A single glutamate, set on one of the target's helices, is where we begin, because several neighbouring residues of the binder reach for it at once. The target is a stress responsive protein from Thalassospira, possibly just one domain of it, and the binder is a nanobody.

The target: MIRHIVLLQIPSYTDPAEVETMIRQLEQAALAVPGALAFCGGAKLPGSGLSQGFTHAVNIDFVDEAARDTYLAELDRDRVGGRLSEMTEGGLGGILIMNINIDNISAPQKGTVKKPQLRWE

The starting nanobody: EVQLAESGGGLVEPGGSLRLSCAASGRSFSDLEIGWGRQAPGKQRELVATITGRGRTNYVDSVKGRFTISRDNAKNTVYLQMNSLKPEDTAVYYCNAMSLGYTGGIPQSWGQGTQVTVSS

Every structure and binding effect here is a model's prediction, and none is an experimental result. Numbering runs sequentially along each chain, with no antibody scheme.

That glutamate is the target's Glu86, and the binder's CDR2 loop gathers around it. CDR1 meets the target's Arg79 and Leu92, while CDR3 reaches its Asp76, Gly81, Leu92 and Ile95. Each step edits the working design, the best so far, and is compared with it.

## Step 1: R54W, S99G

In CDR2, Arg54 lies against the target's Glu86 and hydrogen-bonds to it through the backbone. In CDR3, Ser99 hydrogen-bonds to the target's Asp76.

With tryptophan and glycine there, the nanobody is predicted to bind more weakly, and its placement is uncertain. Glycine loses the serine's hydroxyl, and tryptophan may be too bulky. We keep the starting design.

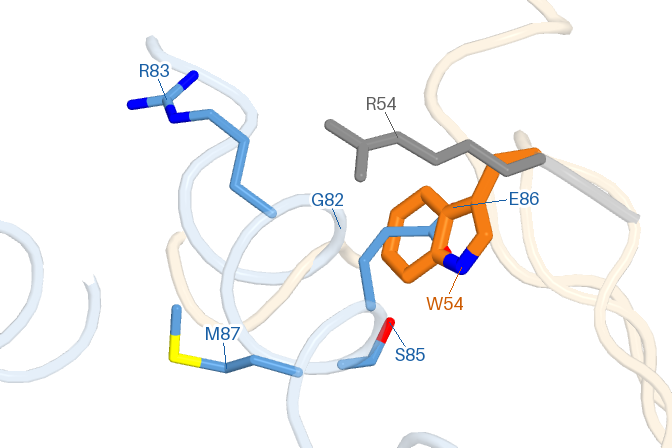
R54W, laid onto the earlier pose near the target's Ser85 and Glu86, with the old side chain gray, the new one orange and target residues blue. Throughout, dashed lines are the polar contacts of just the one model drawn; the text counts only contacts that most of the models share.

## Step 2: R54L, S99R, L100I, P107A

We revisit Arg54 and Ser99 and add two CDR3 positions. Leu100 rests on the target's Gly81 and Ile95, while Pro107 has no lasting contact.

Together, the edits are predicted to improve binding, and this becomes the working design. Leu54 keeps the Glu86 contacts, so they need no positive charge. Ile100 meets the target's Gly81 and Leu92, Arg99 grazes its Asp76 and Leu92, and Ala107 stays clear. The binder's Tyr102 gains the target's Ala73, while CDR1 loses some contacts with Arg79. No single edit can take the credit.

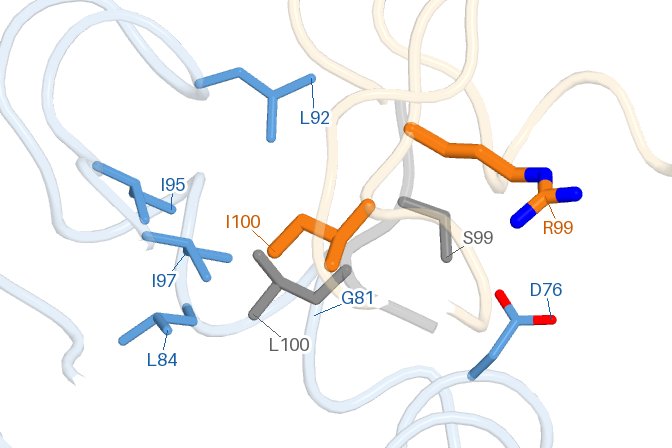
L100I and S99R near the target's Asp76, Gly81, Leu92 and Ile95.

## Step 3: L54F, G104H

Leu54 sits against the target's Glu86, and Gly104 in CDR3 skims its His4, Leu72, Ile97 and Asn99.

Much weaker binding is predicted, with no reliable pose. Either new ring might crowd the interface, and we keep neither.

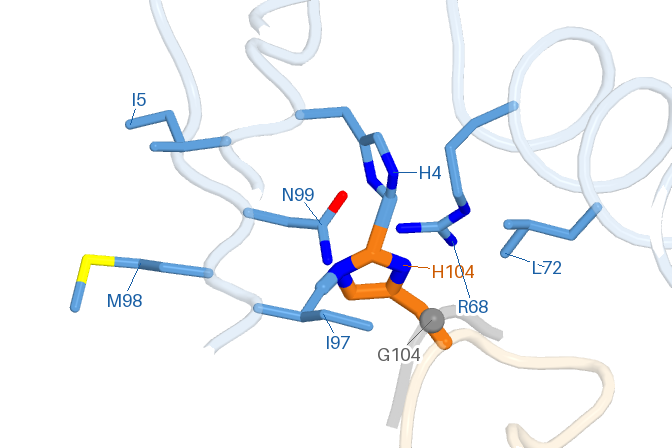
G104H near the target's His4, Leu72, Ile97 and Asn99.

## Step 4: D31Y, R56Y, N58K, G104L

Asp31 in CDR1 forms a salt bridge with the target's Arg79. In CDR2, Arg56 hydrogen-bonds to the target backbone at Ser85, Glu86 and Thr88, and Asn58 touches its Gly90. Gly104 makes only glancing contact.

This set is predicted to impair binding severely, and the model cannot settle on a pose. Removing charged partners from two loops at once is a plausible cause. The edits are dropped.

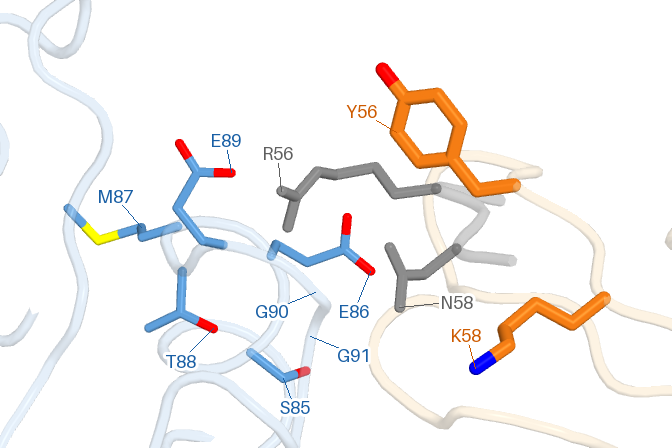
R56Y and N58K along the target's stretch from Ser85 to Gly91.

## Step 5: T52H, R56L

Thr52 in CDR2 hydrogen-bonds to the target's Glu86, beside Arg56 and its bonds to the target backbone.

The variant is predicted to bind far more weakly, in no dependable position. Leucine's side chain cannot donate hydrogen bonds, and histidine may not fit where threonine does. The working design stands.

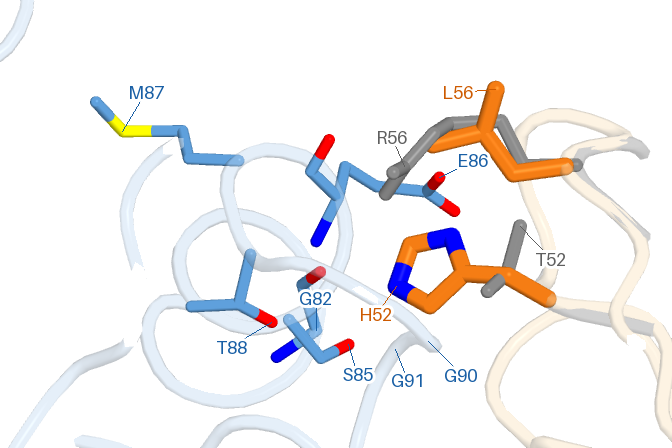
R56L and T52H, laid onto the earlier pose near the target's Ser85, Glu86 and Thr88.

## Step 6: E33R, L54N

Glu33 in CDR1 lies against the target's Gly91 and Leu92, hydrogen-bonding to the latter's backbone. Leu54 borders the target's Glu86.

Predicted binding is much weaker, and the pose is doubtful, so we discard both edits. Arginine probably cannot accept the hydrogen bond as glutamate does, though asparagine may share the blame.

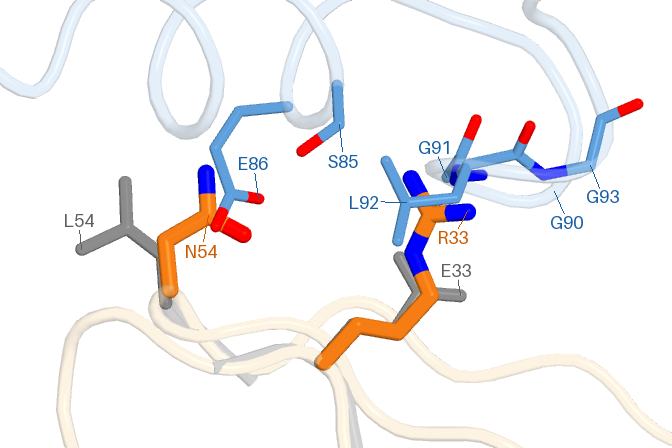
E33R and L54N, laid onto the earlier pose near the target's Glu86, Gly91 and Leu92.

## Step 7: E33N, L54K, R99H, G101F

The same two positions change, along with Arg99, which brushes the target's Asp76 and Leu92, and Gly101, which brushes its Leu72.

The combination is predicted to impair binding and is set aside. Asparagine may be too short to stand in for Glu33, but with no trustworthy pose the cause stays open.

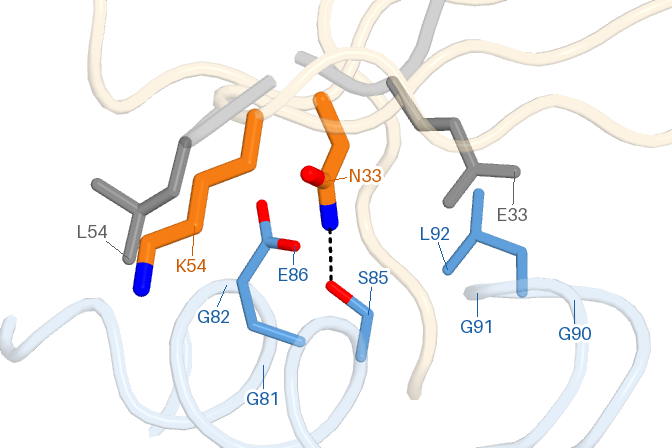
E33N and L54K near the target's Ser85, Glu86, Gly91 and Leu92.

## Step 8: I34M, I106L

Ile34 in CDR1 has no persistent contact with the target. Ile106 in CDR3 leans on the target's Leu92.

The pair is predicted to bind more tightly, and both edits go forward. Met34 still makes no steady contact and Leu106 only grazes Leu92, so the contacts do not explain the gain.

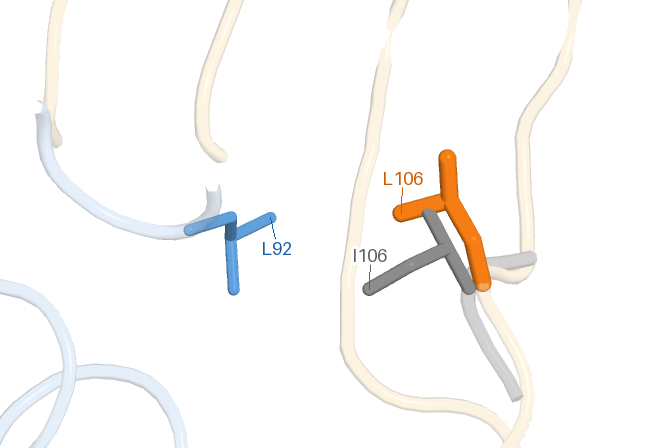
I106L beside the target's Leu92.

## Step 9: L54Y

Only Leu54 changes, the residue resting on the target's Glu86.

With tyrosine, the nanobody is predicted to bind more weakly. The Glu86 contacts survive, and the binder's Ser28 even gains a hydrogen bond to the target's Arg79, so the cause is not evident. A ring may suit this spot poorly, which would fit the earlier tryptophan and phenylalanine variants. Leucine stays.

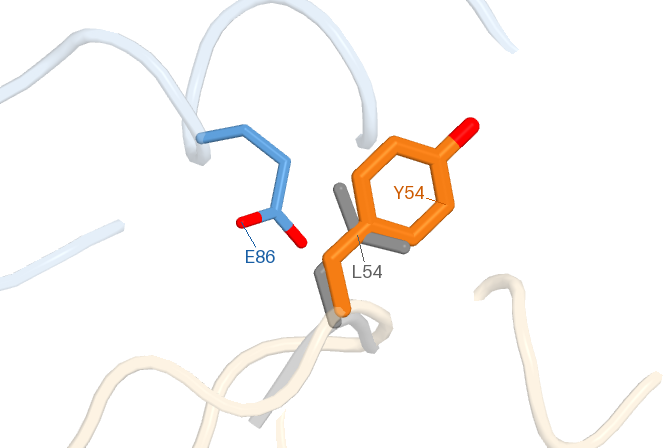
L54Y beside the target's Glu86.

## Step 10: R56K, M98F, Y102W, G104Q

Arg56 now adds a salt bridge with the target's Glu86 to its backbone contacts. In CDR3, Tyr102 lies on the target's Ala73 and Asp76, hydrogen-bonding to the latter. Met98 just reaches the target's Leu92, and Gly104 its Leu72 and Ile97.

These edits are predicted to impair binding greatly, leaving the pose unresolved. Lysine keeps the charge but lacks arginine's broad fan of hydrogen-bond donors, and the added CDR3 bulk could also matter. None is kept.

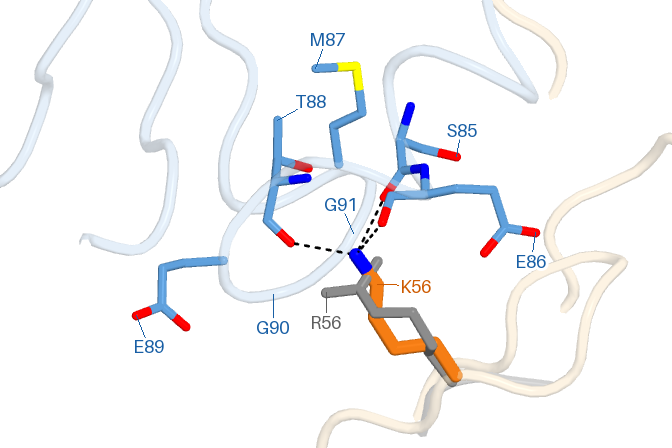
R56K near the target's Ser85, Glu86 and Thr88.

## Step 11: R56Y

Here Arg56 changes alone, with its ties to the target's Ser85, Glu86 and Thr88.

Tyrosine is predicted to bind far more weakly. It merely grazes Glu86, with the salt bridge and hydrogen bonds gone. Arginine's ability to supply both probably makes it an anchor, consistent with every earlier replacement here. We retain it.

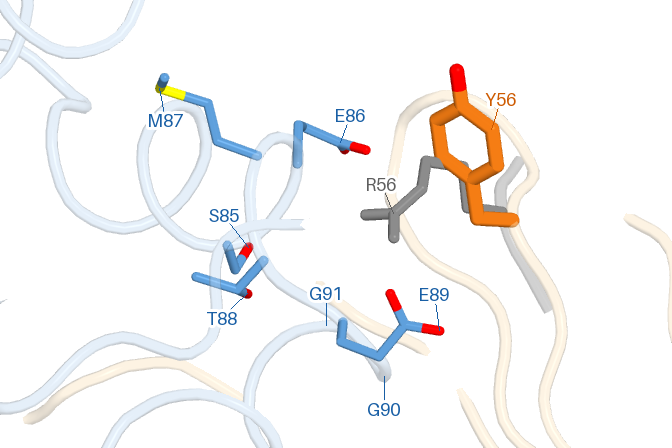
R56Y near the target's Ser85, Glu86 and Thr88.

## Step 12: L54I, Y102P, G104Q, L106E

Leu54 contacts the target's Glu86, and Tyr102 its Ala73 and Asp76. Gly104 lightly touches the target's Leu72 and Ile97, and Leu106 its Leu92.

Predicted binding is about the same, so the working design remains. Ile54 preserves the Glu86 contacts, Pro102 still covers Ala73 and Asp76, and Gln104's backbone hydrogen-bonds to the target's Asn99. Glu106 makes no steady contact, and the binder's Asp31 loses its salt bridge. Gains and losses may cancel.

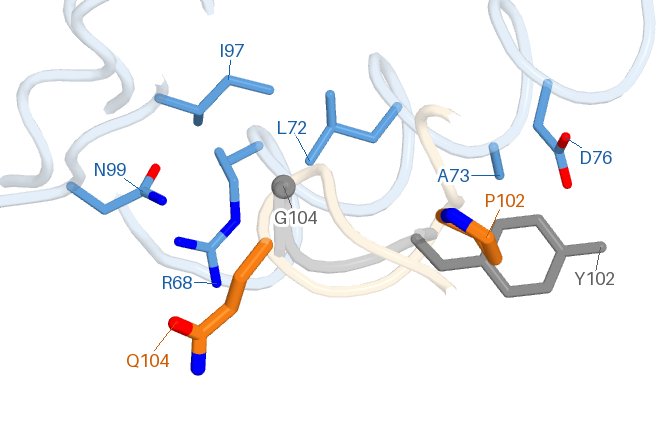
Y102P and G104Q near the target's Ala73, Asp76 and Asn99.

## Step 13: Y102E

This edit isolates Tyr102, with its hydrogen bond to the target's Asp76 and its contact with Ala73.

The model predicts essentially unchanged binding, and we do not adopt it. Glu102 sits against Asp76 despite their like charges, which suggests that tyrosine's contacts bring little net benefit.

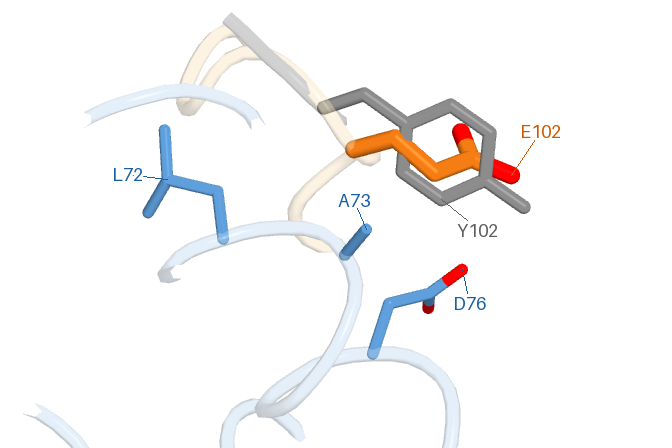
Y102E near the target's Leu72, Ala73 and Asp76.

## Step 14: L54K, I100V, G101Q, T103K

Leu54 adjoins the target's Glu86, and Ile100 nestles against its Leu92 and Ile97. Gly101 skims the target's Leu72, and Thr103 its Arg68, Asp69, Leu72 and Asn99.

The result is predicted to bind much more weakly and is dropped. Lys54 holds the Glu86 contacts and Lys103 reaches the target's Asp69, yet neither forms a salt bridge. Gln101 loses touch, and the shorter Val100 only brushes the target, so poorer hydrophobic packing may contribute.

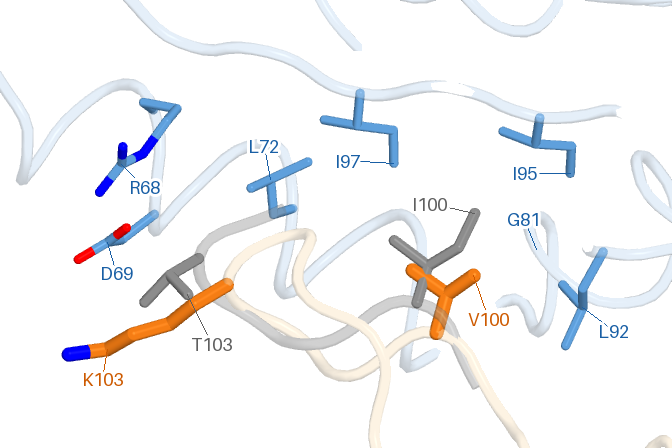
I100V and T103K near the target's Asp69, Leu92 and Ile97.

## Step 15: T52S, L54F, Y102T, G104D

Thr52 and Leu54 both hold the target's Glu86. Tyr102 covers its Ala73 and Asp76, and Gly104 passes close to its Leu72 and Ile97.

A large loss of binding is predicted, with no convincing pose. The ring at binder position 54 is again a suspect, though the other edits cannot be cleared. We keep none.

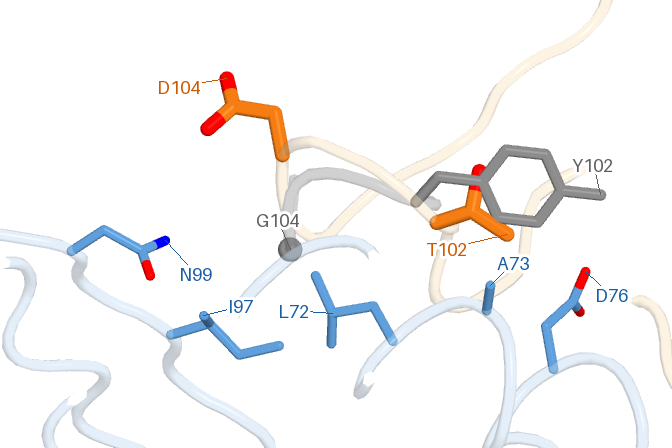
Y102T and G104D near the target's Leu72, Asp76 and Asn99.

## Step 16: Y102G

Tyr102 gives up the side chain that contacts the target's Ala73 and Asp76.

This variant is predicted to bind far more tightly and becomes the working design. Gly102 only brushes the target's Asp69 and Leu72, but its neighbours shift. Met98 settles on the target's Leu92, Ile100 trades Ile97 for Gly81, and Gly104's backbone hydrogen-bonds to Asp69. Glycine probably lets CDR3 take a shape that the other residues tried here, all with side chains, do not allow.

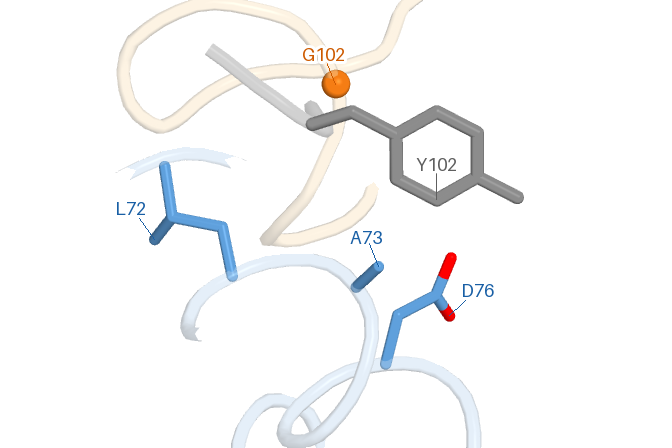
Y102G near the target's Leu72, Ala73 and Asp76.

## What this target wants

The best design carries I34M, R54L, S99R, L100I, Y102G, I106L and P107A. It is predicted to bind far more tightly than the start, with a confidently modelled interface.

Its sequence: EVQLAESGGGLVEPGGSLRLSCAASGRSFSDLEMGWGRQAPGKQRELVATITGLGRTNYVDSVKGRFTISRDNAKNTVYLQMNSLKPEDTAVYYCNAMRIGGTGGLAQSWGQGTQVTVSS

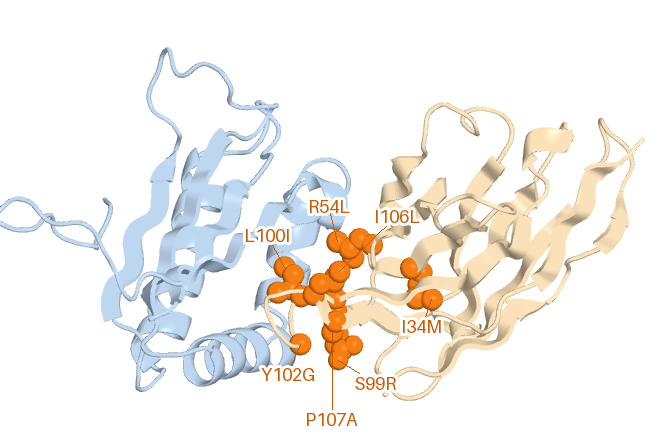
The final complex, with the target pale blue, the binder pale orange and side chains that differ from the start as orange spheres.

The predictions favor a CDR2 that encloses the target's Glu86. That means hydrogen bonds from Thr52 and the backbone of positions 53 and 54, an aliphatic side chain such as leucine at 54, and above all Arg56, which also grips the target backbone.

They favor hydrophobic Met98 and Ile100 against the target's Leu92, with Glu33 bonding to its backbone. In the final model, the binder's Asp31 pairs with the target's Arg79, and its Arg27 and Arg99 pair with Asp76, though no step isolates these salt bridges.

In CDR3, they favor glycine at 102, with the backbone at 104 free to reach the target's Asp69 and Asn99. They argue against replacing Arg56, placing a ring at 54 and, less certainly, disturbing Glu33 or Thr52.